Nanobody mutations at the surface of a PEGA domain-containing protein

The target is a PEGA domain-containing protein from Gammaproteobacteria.

Target sequence: MKILLALLISFTLTACVQTPTRNTEVVDDRPGIAFELPSVASEYYKLRIDGVSYGYVGQYQAGENLLKIIDGTHQVELLSDGEVVYHEEIYLGAGVNRILKVGPHD

Starting nanobody, numbered sequentially along the chain: QVQLVESGGGLVQAGGSLRLSCAASGFTGNLKTMAWFRRAPGKEREFVAAIRIADGATFYTDSVKGRFTISRDHAKNTVSLQMNSLRPEDTAVYYCATRVYFSPKMYWGQGTRVTVSA

The two are predicted to dock like this:
Amino acid sequence: MKILLALLISFTLTACVQTPTRNTEVVDDRPGIAFELPSVASEYYKLRIDGVSYGYVGQYQAGENLLKIIDGTHQVELLSDGEVVYHEEIYLGAGVNRILKVGPHD
Amino acid sequence: QVQLVESGGGLVQAGGSLRLSCAASGFTGNLKTMAWFRRAPGKEREFVAAIRIADGATFYTDSVKGRFTISRDHAKNTVSLQMNSLRPEDTAVYYCATRVYFSPKMYWGQGTRVTVSA
Repeated sequence: MKILLALLISFTLTACVQTPTRNTEVVDDRPGIAFELPSVASEYYKLRIDGVSYGYVGQYQAGENLLKIIDGTHQVELLSDGEVVYHEEIYLGAGVNRILKVGPHD
Repeated sequence: QVQLVESGGGLVQAGGSLRLSCAASGFTGNLKTMAWFRRAPGKEREFVAAIRIADGATFYTDSVKGRFTISRDHAKNTVSLQMNSLRPEDTAVYYCATRVYFSPKMYWGQGTRVTVSA
């Protein structure tokens, strides 16, 4: 009983988070997000997820590119000139992609 | 080799004009947008203007509307930024940027310096 429990704990501790690397075509099956944007100007909002910058939201438009991220709950923010203009809390399940619809702003 | 090369920067007095150019070469995919960004000393890089390649639609940050005009010369494969009524706060390094379809990568030029003296 104790030996089996220790083996299960050790097995789960060896799980690795797979991240994409430059110059490598590895299948990345993490969940992804993409955005439907109302205008070309909105493509230049800064993207922040869980306080971490991911560049400009236009880099991850629906039908073009997915931003692969670890499964779980995430805080998604878009910023214009340092001001938050979009905020959504989302849950991403394994193997599920989400398209976030950004409404008109300004 | 994918390459963006800016030119046309320089020193100009307030109220003056400059025309920046960006030549794009080595792109094998369809370009989606061409854009100008700028970085003033001590600040982060900010969006200035963009043109959508498919239909030529133009977009500007509020602080440059009516003063700056982005245009594309398809025959010469260049994008230009005409900057009129320049102000000292327009002083920055100006960068050309582009994206191709189906890639999250943004491509950047090396920048061209614009200095507007009072």

All structures and binding effects described here come from computation, not measurement.

The first variant carries K105→E, a charge reversal in the binder's CDR3 loop. The starting design has no reliable placement on the target, so K105 has no assignable partner. The predicted interface is about as good as before. The variant cannot be placed reliably either, and the starting design remains the baseline, the design on which further mutations are made.

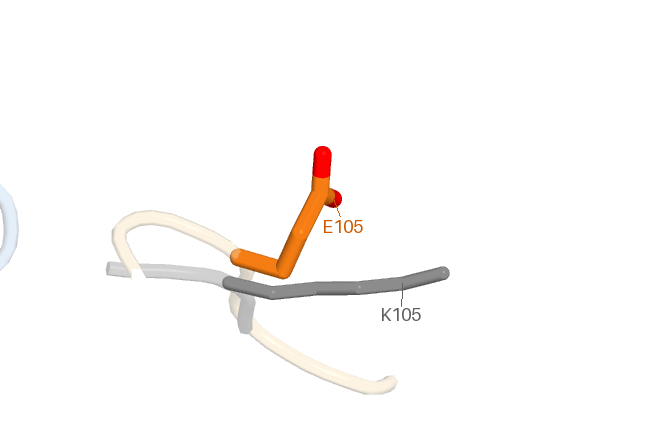
K105→E, with the old binder laid onto the new pose, the old side chain gray and the new one orange; target residues, blue in close-ups, are too distant to be drawn. Here and below, any dashes link polar atoms that lie close in one sampled model; the text follows the consensus of the predictions, so the two can differ.

F59→D replaces a CDR2 aromatic ring, also without assignable partners, with a short acidic side chain. According to the prediction, the binder holds the target better. A defined pose emerges, in which D59 hydrogen-bonds to the backbone of target V40 and A41 and rests against A41. Either these bonds or the removal of bulk could explain the gain. This variant becomes the baseline.

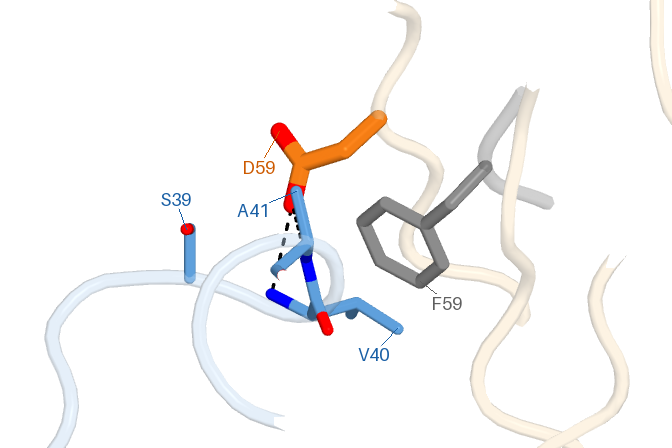
F59→D beside target S39, V40 and A41.

D59→W puts a large ring system in place of the aspartate bonded to target V40 and A41. This binder is a far weaker predicted hit than the baseline. The defined pose disappears, and since phenylalanine also gives none, the site probably lacks room for an aromatic side chain. D59 stays.

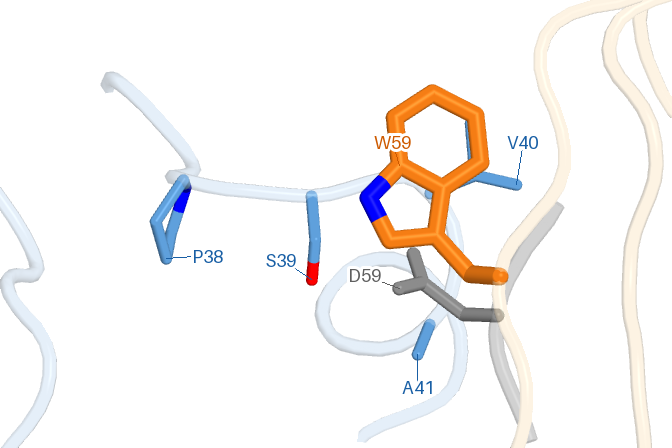
D59→W beside target P38, S39, V40 and A41.

P104→K changes a CDR3 proline that only grazes target Q59. With lysine in place, predicted affinity rises. The backbone of K104 hydrogen-bonds to target Q59, and the residue lies against target Y60 and N65. Nearby, binder F102 gains a backbone bond to target E64. Replacing proline frees an amide and relaxes the loop, which plausibly helps it settle while the longer side chain adds packing. K104 joins the baseline.

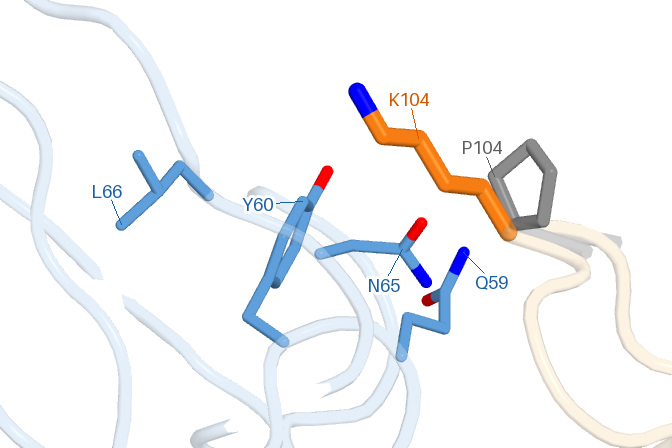
P104→K with target Q59, Y60, N65 and L66.

F102→Y adds a hydroxyl to the CDR3 residue that leans on target E64 and bonds to it through the main chain. The modelled interface is likely equal to the baseline's. Y102 keeps both interactions, although binder K32 loses its salt bridge to target E43. The hydroxyl appears to offer nothing extra, and F102 is retained.

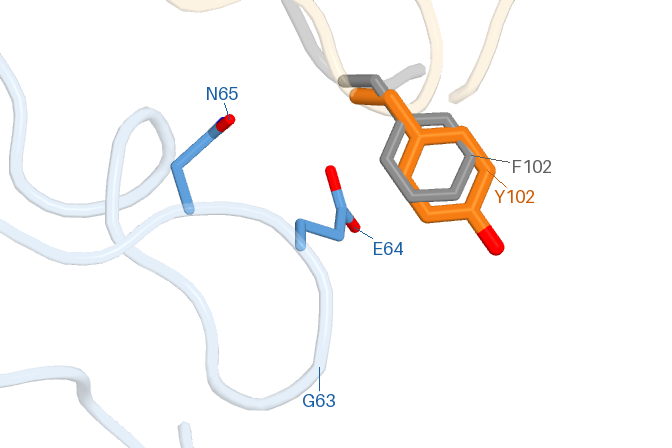
F102→Y beside target G63, E64 and N65.

A50→M lengthens a small CDR2 side chain nestled against target V40 and Y44. The prediction makes the binder much worse at holding the target. No dependable pose remains. Methionine is hydrophobic enough for these neighbours, so size is the likelier problem: alanine may already fill the available space. A50 is kept.

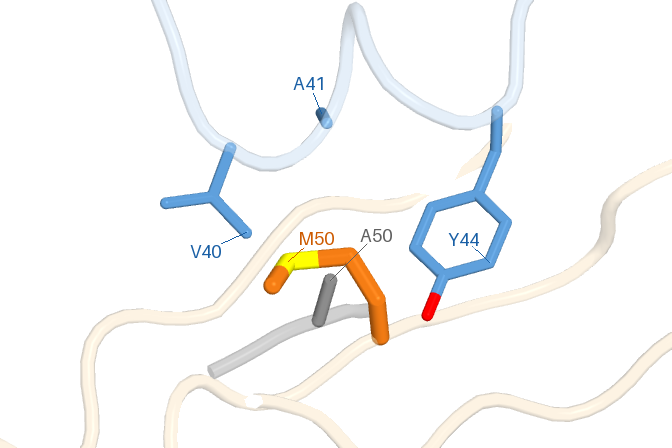
A50→M with target V40, A41 and Y44.

T33→R alters a CDR1 threonine that touches target V40 and Y44 and hydrogen-bonds to the latter. The result is a much weaker computed hit than the baseline. The binder can no longer be placed with confidence. Although the acidic target E43 is nearby, a long arginine probably cannot fit where the two proteins approach so closely. The mutation is dropped.

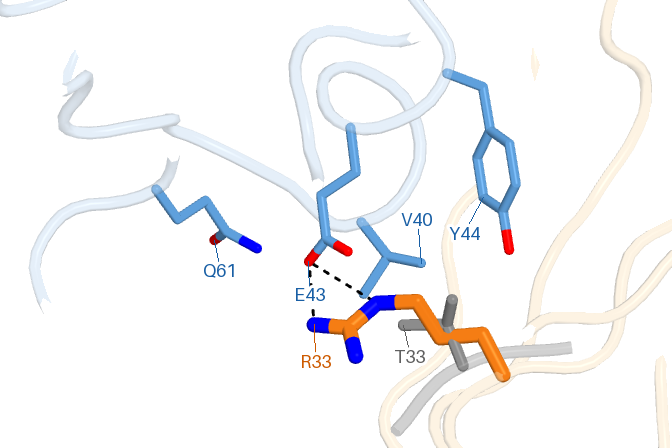
T33→R among target V40, E43, Y44 and Q61.

A57→I enlarges a CDR2 residue in glancing contact with target V40. Expected affinity holds about level. Isoleucine makes the same marginal contact, which suggests a position at the rim, where added bulk is tolerated but little of it is buried. The baseline keeps A57.

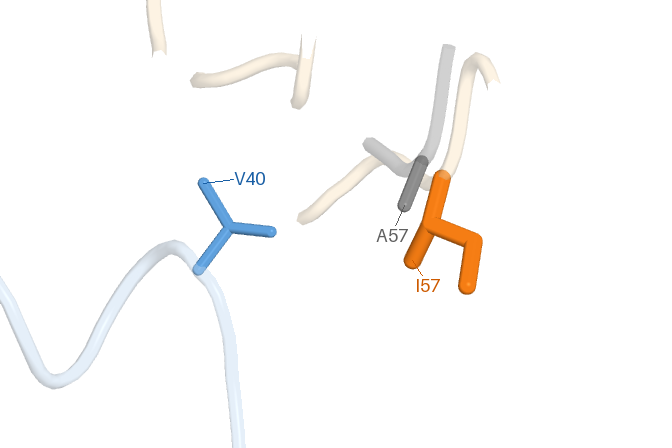
A57→I near target V40.

F102→G/K104→P removes the ring lying on target E64 and returns proline to the position that engages target Q59, Y60 and N65. Predicted target engagement is reduced. G102 makes no lasting contact, and P104 only packs against Q59. Binder K32 loses a hydrogen bond to target Q61, while binder D59 gains one to target S39. A looser CDR3 is the likely cause, though this variant cannot divide the loss between the mutations. Neither is kept.

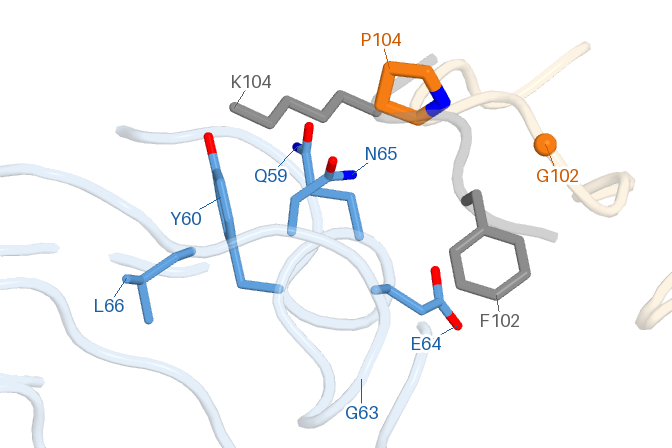
F102→G/K104→P with target Q59, Y60, G63, E64, N65 and L66.

K32→I/K104→S replaces two lysines. K32, in CDR1, forms salt bridges with target E43 and E64 and a hydrogen bond with Q61, while K104 contacts target Q59, Y60 and N65. The computed interface is far poorer than the baseline's. I32 finds no steady partner, and S104 merely brushes Q59 and N65. A new salt bridge from binder R52 to target E43 does not compensate. Lost charge pairing and lost packing may both contribute, and both lysines stay.

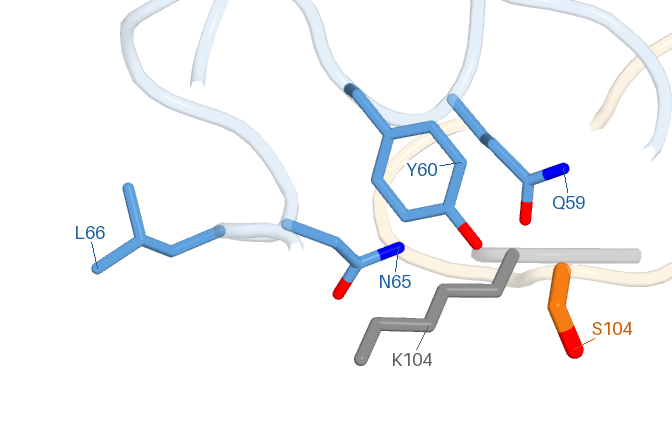
The K104→S mutation of this pair, beside target Q59, Y60, N65 and L66.

R52→F/F102→L exchanges a CDR2 arginine resting on target V40 and the CDR3 ring at target E64. By prediction, the pair leaves the binder far less able to hold the target. With no trustworthy pose, there are no contacts to explain the loss or to assign it to either mutation. The baseline is unchanged.

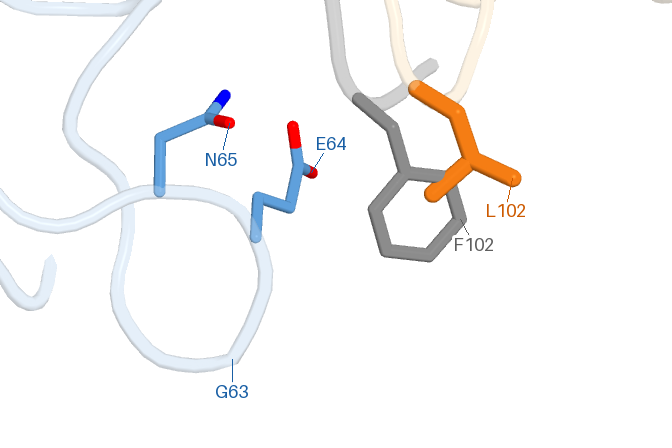
The F102→L mutation of this pair, beside target G63, E64 and N65.

D59→A removes the carboxylate that bonds to the backbone of target V40 and A41. This binder is predicted to be a comparable hit to the baseline. A59 packs against both residues, and binder K104 gains a bond to the backbone of target L66. Binder T33 loses contact with target V40, and binder F47 with target A41 and D81. Since alanine serves about as well as aspartate, the earlier gain here probably owes much to removing the aromatic ring. D59 is retained.

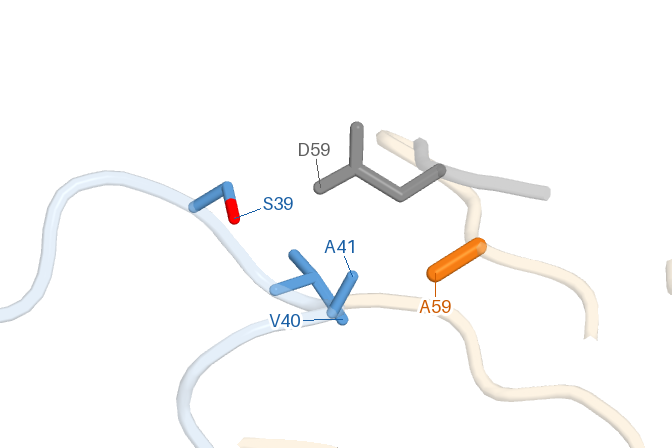
D59→A beside target S39, V40 and A41.

T33→P/D55→E changes the threonine against target V40 and Y44, together with a CDR2 aspartate that has no regular target partner. Modelled affinity falls sharply. The pose becomes uncertain. Proline lacks both a hydroxyl and a backbone amide hydrogen, making it the more natural suspect, but its effect is not separated from that of E55. Both mutations are discarded.

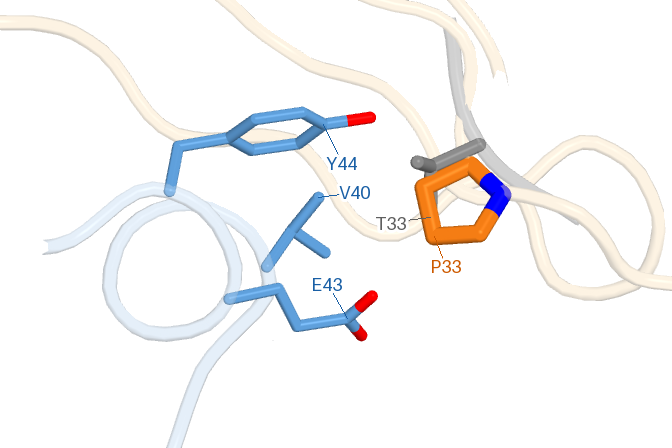
The T33→P mutation of this pair, with target V40, E43 and Y44.

F102→G, now on its own, strips away the side chain that lies on target E64. The predicted interface is worse than the baseline's. G102 has no persistent contact, and the hydrogen bonds from binder K32 to target Q61 and from binder K104 to target Q59 vanish too. The ring seems to steady its neighbours as well as supplying its own packing, a role flexible glycine would fill poorly. F102 stays.

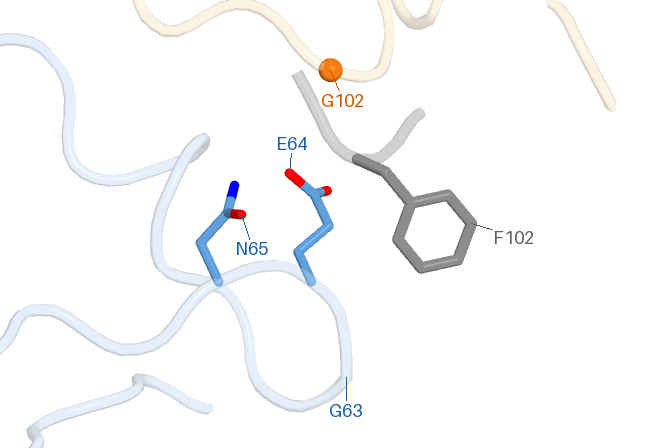
F102→G beside target G63, E64 and N65.

T33→S trims a methyl group from the residue that touches target V40 and Y44 and hydrogen-bonds to Y44. According to the prediction, the binder's hold improves. S33 hydrogen-bonds to target E43 and Y44, adds a backbone bond to Y44 and still packs against it. Binder D59 gains packing with target V40, while binder K32 gives up its salt bridge to E43. The smaller residue probably lets the loop sit more favourably while keeping a hydroxyl. S33 enters the baseline.

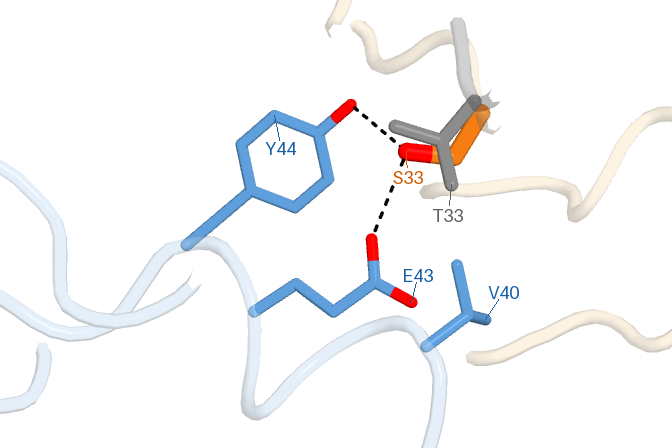
T33→S with target V40, E43 and Y44.

M34→A/R99→N shortens two side chains. M34, in CDR1, skims target Y44. R99, in CDR3, forms salt bridges with target E43 and E64, lies against Y44 and G58, and bonds to the G58 backbone. The variant is a stronger predicted hit than the baseline. Both new residues bond to target Y44 through their backbones, and N99 also packs against it and hydrogen-bonds to E43. Binder K32 takes over the bond to target G58, and the backbone of binder S103 bonds to target N65, although binder F47 parts from Y44. A closer fit around Y44 may outweigh the lost salt bridges, but neither mutation can be credited alone. Both are carried forward.

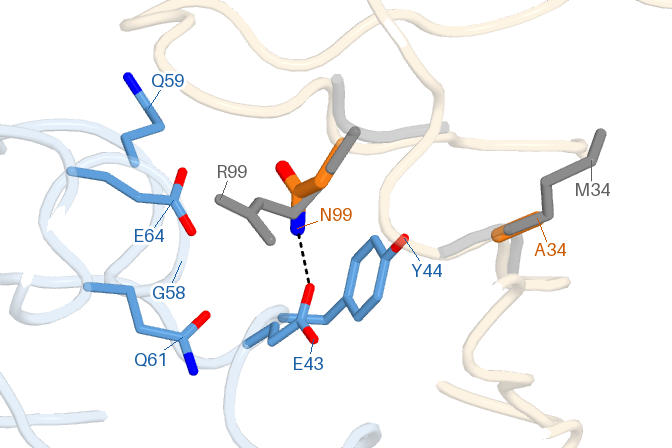
M34→A/R99→N among target E43, Y44, G58, Q59, Q61 and E64.

S33→A/Y101→T removes the hydroxyl bonded to target E43 and Y44 and shrinks a CDR3 tyrosine that scarcely reaches target E64. Computed target engagement is greatly reduced. A33 keeps its backbone bond and packing with Y44, and T101 now rests on E64, but the serine's side-chain bonds are gone and binder N99 loses its contacts with target E43 and Y44. The hydroxyl may support this polar network, though a contribution from Y101→T cannot be excluded. Neither mutation is adopted.

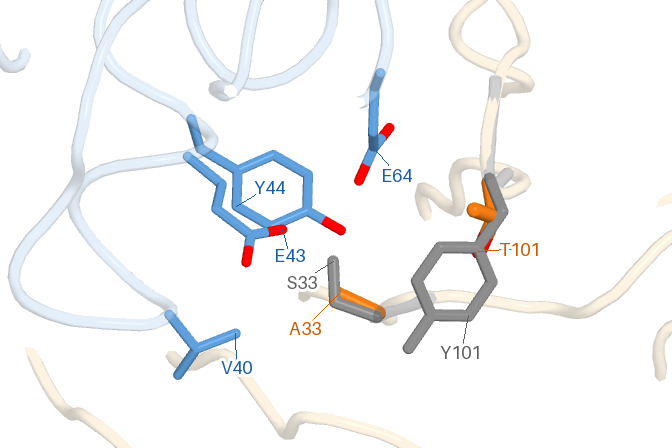
S33→A/Y101→T with target V40, E43, Y44 and E64.

The best design overall carries T33→S/M34→A/F59→D/R99→N/P104→K. It has a confidently modelled interface and is predicted to bind far better than the starting nanobody.

Final sequence: QVQLVESGGGLVQAGGSLRLSCAASGFTGNLKSAAWFRRAPGKEREFVAAIRIADGATDYTDSVKGRFTISRDHAKNTVSLQMNSLRPEDTAVYYCATNVYFSKKMYWGQGTRVTVSA

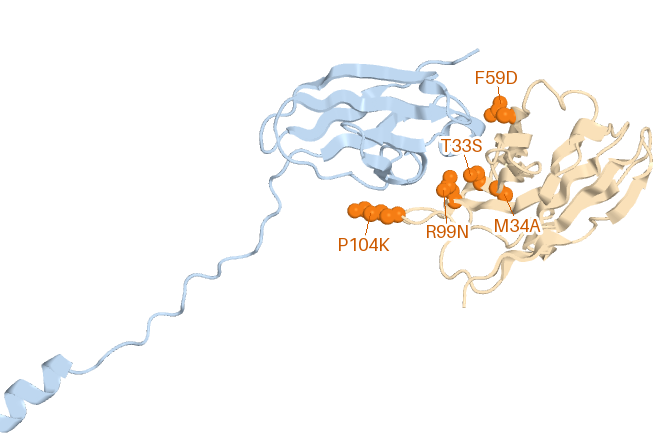
The whole final complex, with the target pale blue, the binder pale orange and the side chains that differ from the start as orange spheres.

The predictions favour a binder that meets target V40, A41 and Y44 with compact side chains. On the binder, that means serine at 33, alanine at 50, aspartate or alanine at 59, and alanine at 34 together with asparagine at 99. Target Y44 is the centre of the interface, held by hydrogen bonds from binder positions 33, 34 and 99 and further enclosed by binder A35, F37 and M106, which no variant tests.

Along the target stretch from G58 to N65, the favoured binder has larger residues. Lysine at 32 pairs with target E64, phenylalanine or tyrosine at 102 rests on the same glutamate, and lysine at 104 lies against target Y60 and N65, while the CDR3 backbone supplies hydrogen bonds.

The predictions argue against aromatic rings at binder position 59, methionine at 50, arginine at 33, glycine at 102 and proline at 104. Removing the hydroxyl at 33 or the charge at 32 also looks risky, although that evidence comes only from paired mutations. Extra bulk at 57 brings no predicted benefit.